# Mutating a minibinder against a mixed charged and apolar site on a MAM domain

The target, a MAM domain-containing protein from Patellogastropoda, offered a surface where acidic and basic side chains lay among aliphatic and aromatic ones. A binder had to cover the apolar groups without burying charges that lacked a partner.

Target sequence: MMRTLILFCCIAVVYSEMVAKGYPEPISYICDFSENLCNFHGNSTLMEWKIVNSTTGDLNRFLQTNATDTLDQNKYVLSRCYTVTSPKLCLSFRYKLTGSDVTKLFVKQKGGDKYQTWESKKEMVNQGWTEININVSLLPLQKEVQFLFKAILGGVSGNTVGIDDVILAPYEC

Starting 77-residue minibinder: QSSPAGRPGKSTPEQDKELLELITQLVYLKKQPVSDAERQRQGEALLAQAYQTAARDRLAEVEEAAADFQRAMRARQ

Predicted structure:
């Protein structure tokens, strides 16, 4: 019947790391965007999200996308490919939704379980930074995961979505 | 005894969770609305706890967290 394989971008990397046994697995993956994008990247060669500085004196740097002169279209960013050894993970991050009620953030596994979707609530718009912890379940024998972040900005000038302090832990929340 | 001679060589899952909680608090501390003096004080306390908690196979990760925190503190000056 259908023989379409969904390939995770990290499959070859996981096999190589098994060969390098004896090297301890990192306790978690943490990105605060202070110095680099931590290999977050766009769905294509275009980067729709960028690191920005806070507009106040707190010196915070974070990943942001905004509605400017762009047509009403969703803004996507992919996390790095994570190599993991636990089928149960906790994805944590802070997010900030600014502007009108249409401003929204979605997160799901790229190419994975279609039921692993989280979305922000409109009540969180203009509430500053909010922390979220998402339980993530992997398929049997899955050793890699990548997350797709999607912002809905509605083409409304001033609408922004920010992401910061992305943490992937090898246990449930 | 938390001396190097008494430090376990391999971290347990329970120790890893405790250590991750401390490192996570350190990450969030960089961005808390507190004075730089208070941030430094709290950061030093969190790092001291992390070093006391860590098994030998986690010391490199604690050292990287410490370096990252100090980089953030220098950037605020």
């Amino acid at each position: 019947m259908m023989r379409t394989l969904i390939l995770f971008c990290c499959i070859a990397v996981v096999y190589s790391e098994m060969v390098a046994k004896g090297y301890p697995e990192p306790i978690s993956y943490i990105c605060d965007f202070s110095e680099n994008l931590c290999n977050f990247h766009g769905n294509s060669t275009l980067m729709e999200w960028k690191i920005v500085n806070s507009t106040t004196g707190d010196l915070n740097r974070f990943l942001q996308t905004n509605a400017t002169d762009t047509l009403d279209q969703n803004k996507y960013v992919l996390s790095r490919c994570y190599t993991v050894t636990s089928p149960k993970l906790c994805l944590s991050f802070r997010y900030k939704l600014t502007g009108s009620d249409v401003t929204k953030l979605f997160v799901k596994q790229k190419g994975g379980d279609k039921y692993q979707t989280w979305e922000s609530k409109k009540e969180m718009v203009n509430q500053g930074w909010t922390e979220i912890n998402i339980n993530v379940s992997l398929l049997p024998l899955q050793k890699e995961v990548q997350f797709l972040f999607k912002a809905i900005l509605g083409g409304v000038s001033g609408n922004t979505v920010g992401i910061d302090d992305v943490i992937l832990a090898p246990y449930e929340c | 005894q938390s001396s190097p001679a008494g430090r376990p060589g391999k971290s347990t899952p329970e120790q890893d969770k405790e250590l991750l909680e401390l490192i996570t608090q350190l990450v969030y501390l960089k961005k808390q609305p507190v004075s730089d003096a208070e941030r430094q004080r709290q950061g030093e306390a969190l790092l001291a706890q992390a070093y006391q908690t860590a098994a030998r196979d986690r010391l490199a990760e604690v050292e990287e967290a410490a370096a990252d925190f100090q980089r953030a503190m220098r950037a605020r000056q």

All structures and binding outcomes were computed, and none was tested experimentally. Each design added one mutation to the baseline, the best binder up to that point.

## R58H

The predicted effect of R58H on binding was negative. In a binder loop, R58 had hydrogen-bonded to the backbone of target E25 and rested against I27. Histidine may have been too short to do the same, although the variant gave no reliable pose to inspect.

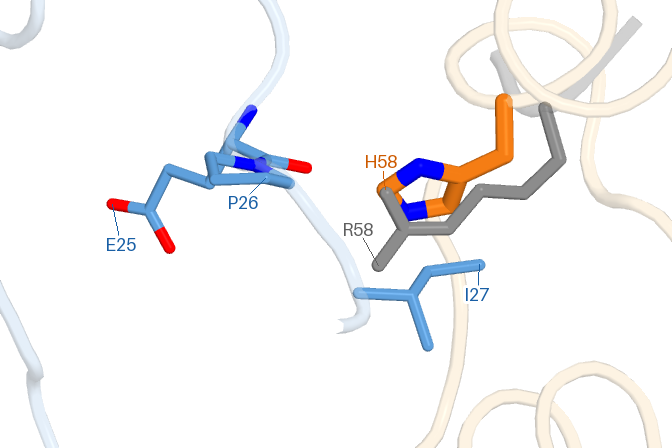
R58H near target E25, P26 and I27, with the old side chain gray, the new one orange and target residues blue. Dashes in these pictures mark polar contacts in a single prediction; the text counts only contacts that most of the models share.

## L20E

With L20E, predicted binding deteriorated relative to the baseline. L20, on binder helix 1, had lain against target I27, S28, A169 and Y171. The variant could not be placed with confidence, plausibly because a carboxylate was costly to bury in these largely apolar surroundings.

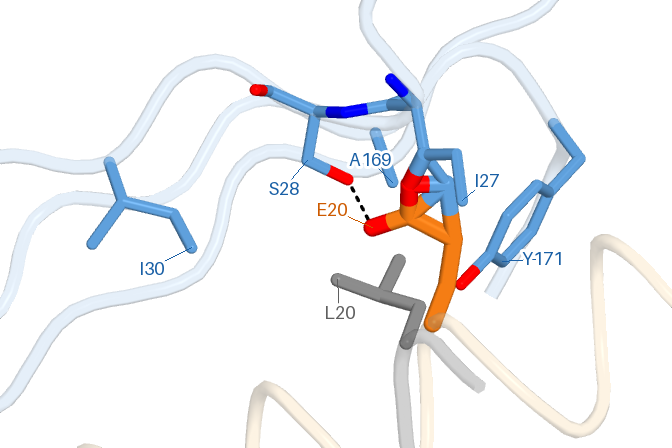
L20E with target I27, S28, I30, A169 and Y171.

## E61D

When E61D was introduced, predicted affinity held. E61, on binder helix 3, had contacted target P26 and I27 and hydrogen-bonded to the I27 backbone. The shorter aspartate kept only the packing with I27, suggesting that the hydrogen bond contributed little.

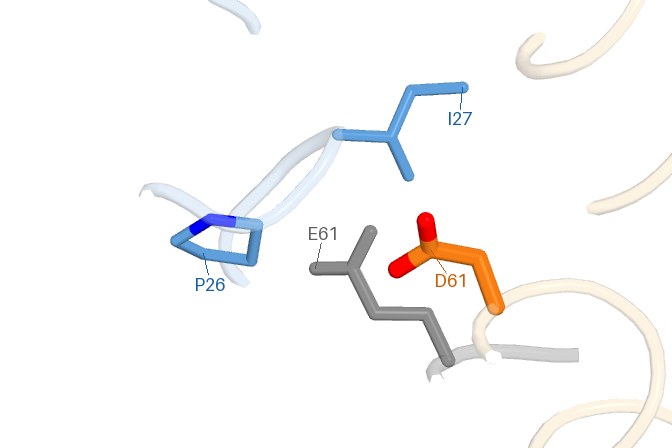
E61D beside target P26 and I27.

## R76H

Bearing R76H, the binder was predicted to bind with about the same strength. This loop residue near the binder's C-terminus exchanged a hydrogen bond to the backbone of target D58 for packing against L59.

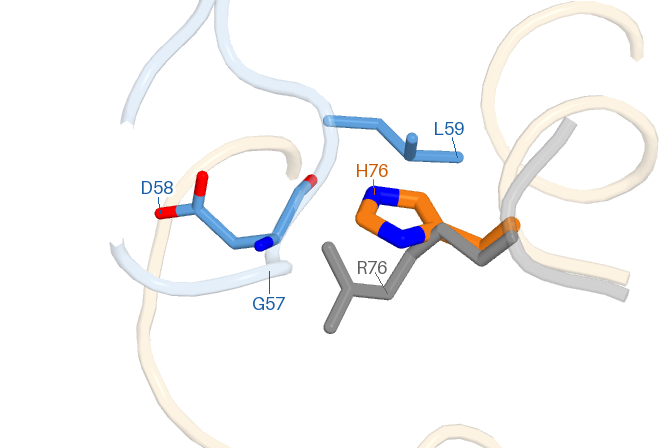
R76H with target G57, D58 and L59.

## Y28F

Neither the baseline nor the Y28F variant was clearly the better predicted binder. On binder helix 1, Y28 had covered target R94, E131 and D165, whereas phenylalanine lay against D165 and I167. The hydroxyl appeared dispensable in this pose.

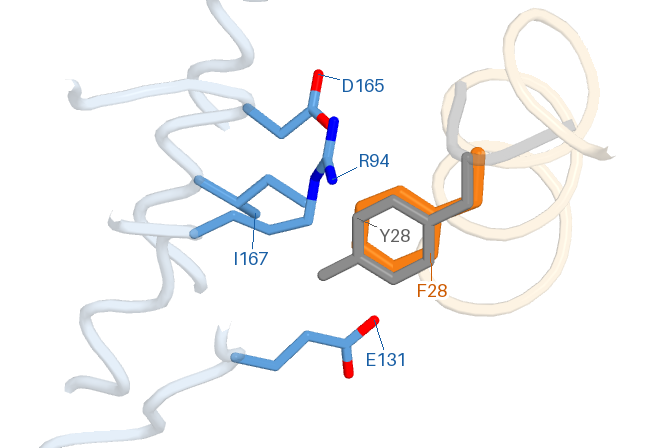
Y28F among target R94, E131, D165 and I167.

## E61R

E61R had a negative effect on predicted binding. No dependable pose emerged to replace the glutamate's contacts with target P26 and I27. Since aspartate had been tolerated, a long, positively charged side chain may have suited this spot poorly.

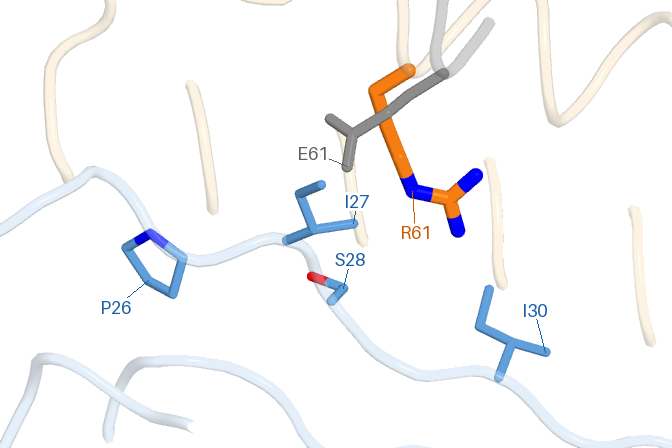
E61R near target P26, I27, S28 and I30.

## R76S

For R76S, predicted binding remained essentially unchanged. Serine gave up the hydrogen bond to the backbone of target D58 and only grazed L59. Together with R76H, this suggested that binder position 76 was peripheral.

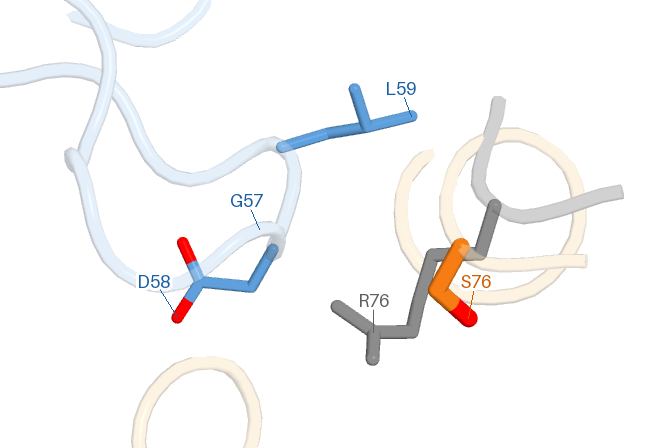
R76S with target G57, D58 and L59.

## Y28R

Putting Y28R into the binder left predicted affinity about level. Arginine replaced the ring's packing with salt bridges to target E131 and D165, but brought its charge close to target R94. Attraction and repulsion may have cancelled, and the starting sequence remained the baseline.

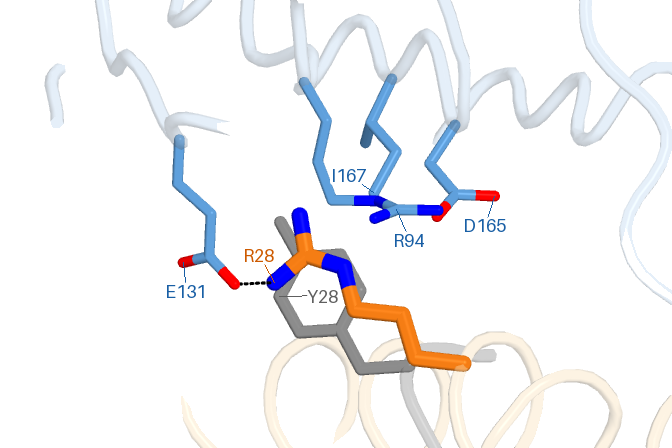
Y28R among target R94, E131, D165 and I167.

## E64I

Carrying E64I, the binder was predicted to bind far more strongly. E64, on binder helix 3, had made no persistent target contact, and isoleucine only brushed target I27 and S28. The pose shifted, however: binder D16 moved from target I27 to Y171, binder L20 reached C90, and binder V27 reached I30. Meanwhile, binder K17 left Y171 and binder L19 left I27.

The isoleucine's own contacts did not explain so large a gain. Replacing a charge with an apolar group may have allowed the helices to settle differently. E64I was carried forward.

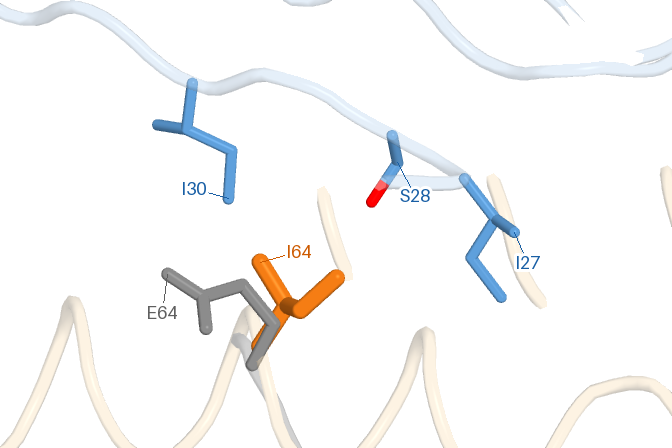
E64I near target I27, S28 and I30, with the old binder superposed on the new pose.

## L20Q

Between the baseline and the L20Q variant, the better predicted binder was the variant. Glutamine kept the leucine's packing against target C90 and Y171 and added hydrogen bonds to S92 and N133. Its neutral amide seemed suited to a spot where apolar surface met polar strand residues. Binder E61 also gained a hydrogen bond to the backbone of target S28. The baseline became E64I/L20Q.

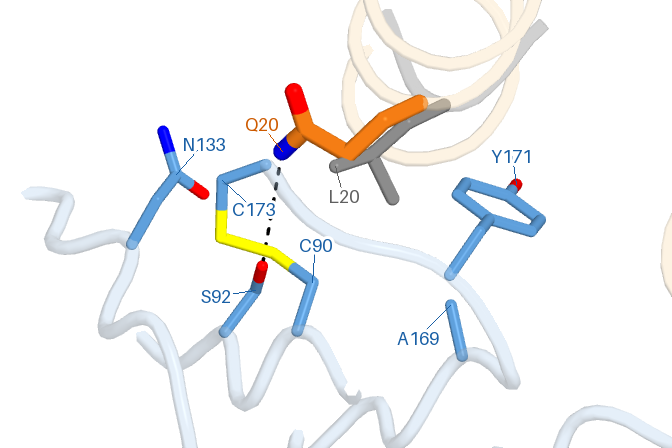
L20Q with target C90, S92, N133, A169, Y171 and C173.

## R58H on E64I/L20Q

On this baseline, the predicted effect of R58H was strongly negative. Binder R58 now lay against target Y171, and histidine kept that contact, but binder E61 lost its hydrogen bonds to target S28. Arginine may have helped position the adjoining helix.

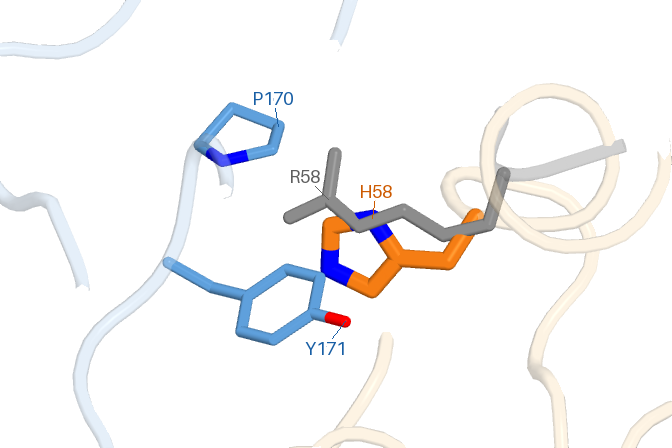
R58H beside target P170 and Y171.

## Y28Q

With Y28Q, predicted binding deteriorated sharply. Glutamine still touched target R94 and E131, and hydrogen-bonded to E131, but lost the contact with D165. Binder T24 also left target I167, and binder R71 lost a salt bridge to target D32. Tyrosine, phenylalanine and arginine were all larger and had all reached D165, so size may have mattered, although the latter two were tested in the earlier pose.

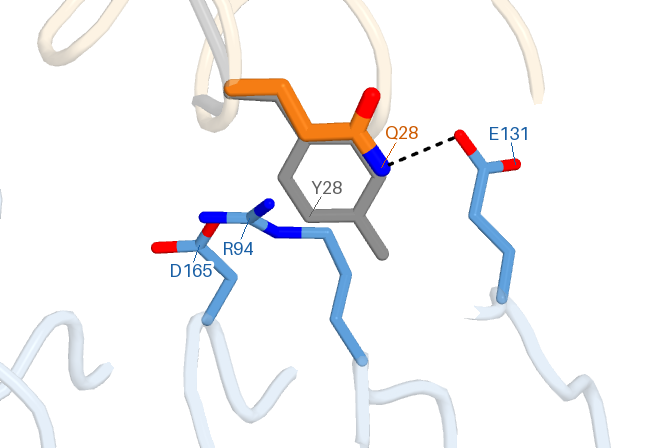
Y28Q with target R94, E131 and D165, the old binder overlaid on the new pose.

## E61F

When E61F was introduced, predicted affinity rose. The glutamate had contacted target I27 and P170 and hydrogen-bonded to S28. Phenylalanine instead lay across A169, P170 and Y171, an apolar patch that probably suited a ring better than a charge. Binder Q20 gained a hydrogen bond to target Y171, and binder I64 reached target Y29. The baseline became E64I/L20Q/E61F.

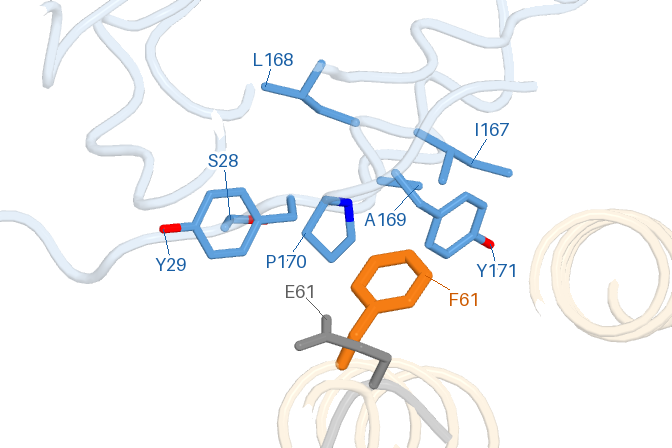
E61F with target S28, Y29 and I167 through Y171.

## Q20D

Bearing Q20D, the binder was predicted to bind far less strongly, and its pose became uncertain. Q20 had hydrogen-bonded to target S92, N133 and Y171 while touching C90 and Y171. Aspartate was shorter and its side chain could not donate hydrogen bonds. As with L20E, burying a negative charge was a likely cost.

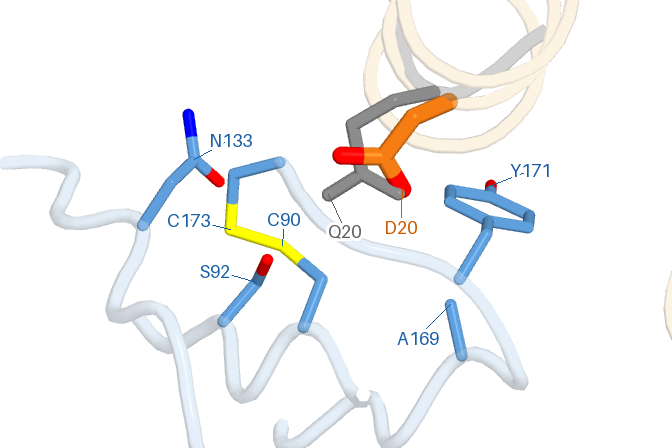
Q20D with target C90, S92, N133, A169, Y171 and C173, the variant superposed on the earlier pose.

## A65Y

Of the baseline and the A65Y variant, the baseline was by far the better predicted binder. A65, on binder helix 3, had only skimmed target I30. Tyrosine pressed against Y29 and I30, but the pose shifted: binder K30 lost packing with target D32, and binder K31 lost a hydrogen bond to the backbone of target R61. The ring was probably too bulky for the space.

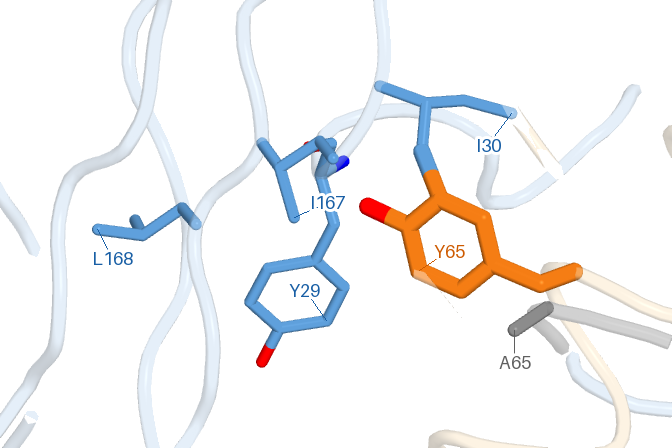
A65Y near target Y29, I30, I167 and L168.

## R58Y

R58Y had a strongly negative effect on predicted binding. Tyrosine kept the arginine's contact with target Y171 and added P170, so the contacts did not account for the loss. Given both R58H results, arginine's charge or flexible reach may have mattered.

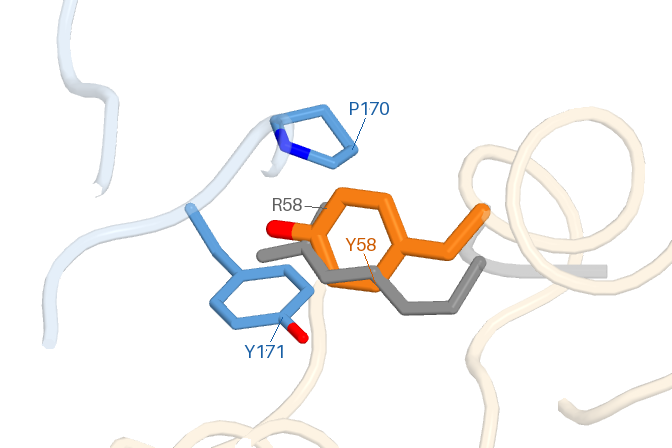
R58Y beside target P170 and Y171.

## Q20M

For Q20M, predicted binding stayed about the same. Methionine lost the side-chain hydrogen bonds and the contact with target C90, but lay against I167, A169 and Y171 and kept the backbone hydrogen bond to Y171. Apolar packing apparently compensated for the polar contacts. The baseline kept Q20.

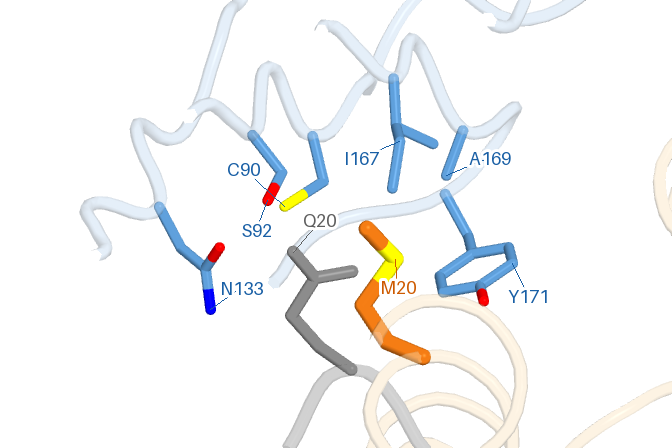
Q20M with target C90, S92, N133, I167, A169 and Y171.

## The resulting binder

The best design was E64I/L20Q/E61F, predicted to bind far better than the starting sequence and with a confidently modelled interface.

Final sequence: QSSPAGRPGKSTPEQDKELQELITQLVYLKKQPVSDAERQRQGEALLAQAYQTAARDRLAFVEIAAADFQRAMRARQ

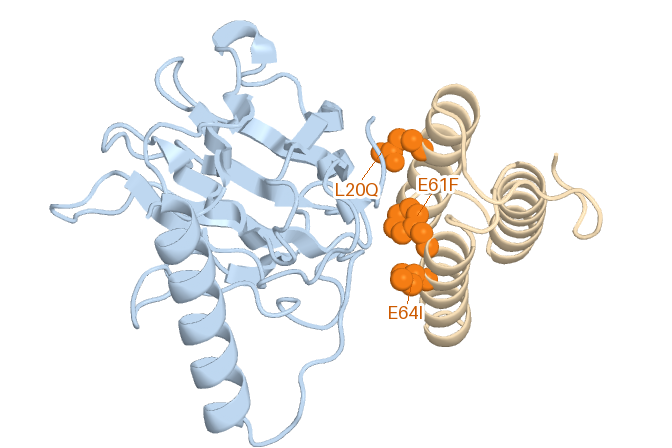
The final complex, with the target pale blue, the binder pale orange and side chains differing from the start as orange spheres.

## What the predictions favored

The predictions favored a binder that surrounded target Y171, using D16, L19, Q20, R58 and F61. Position 20 did best with a long, uncharged side chain, either glutamine for hydrogen bonding or methionine for packing. Position 61 favored an aromatic ring over target A169 to Y171, and position 64 favored isoleucine over glutamate beside target Y29. Position 58 preferred arginine to both rings tried.

Across the rest of the site, binder V27 covered target I30 and I167, and position 28 appeared to need a large side chain reaching target D165. Binder K30, K31 and R71 formed salt bridges with the acidic patch of target D32, E35, D164 and D165, although none was mutated to test its contribution. Binder position 76 tolerated both replacements.

The models disfavored acidic residues at binder position 20, glutamine at 28, histidine or tyrosine at 58, arginine at 61 in the starting pose, and a bulky ring in place of the small A65.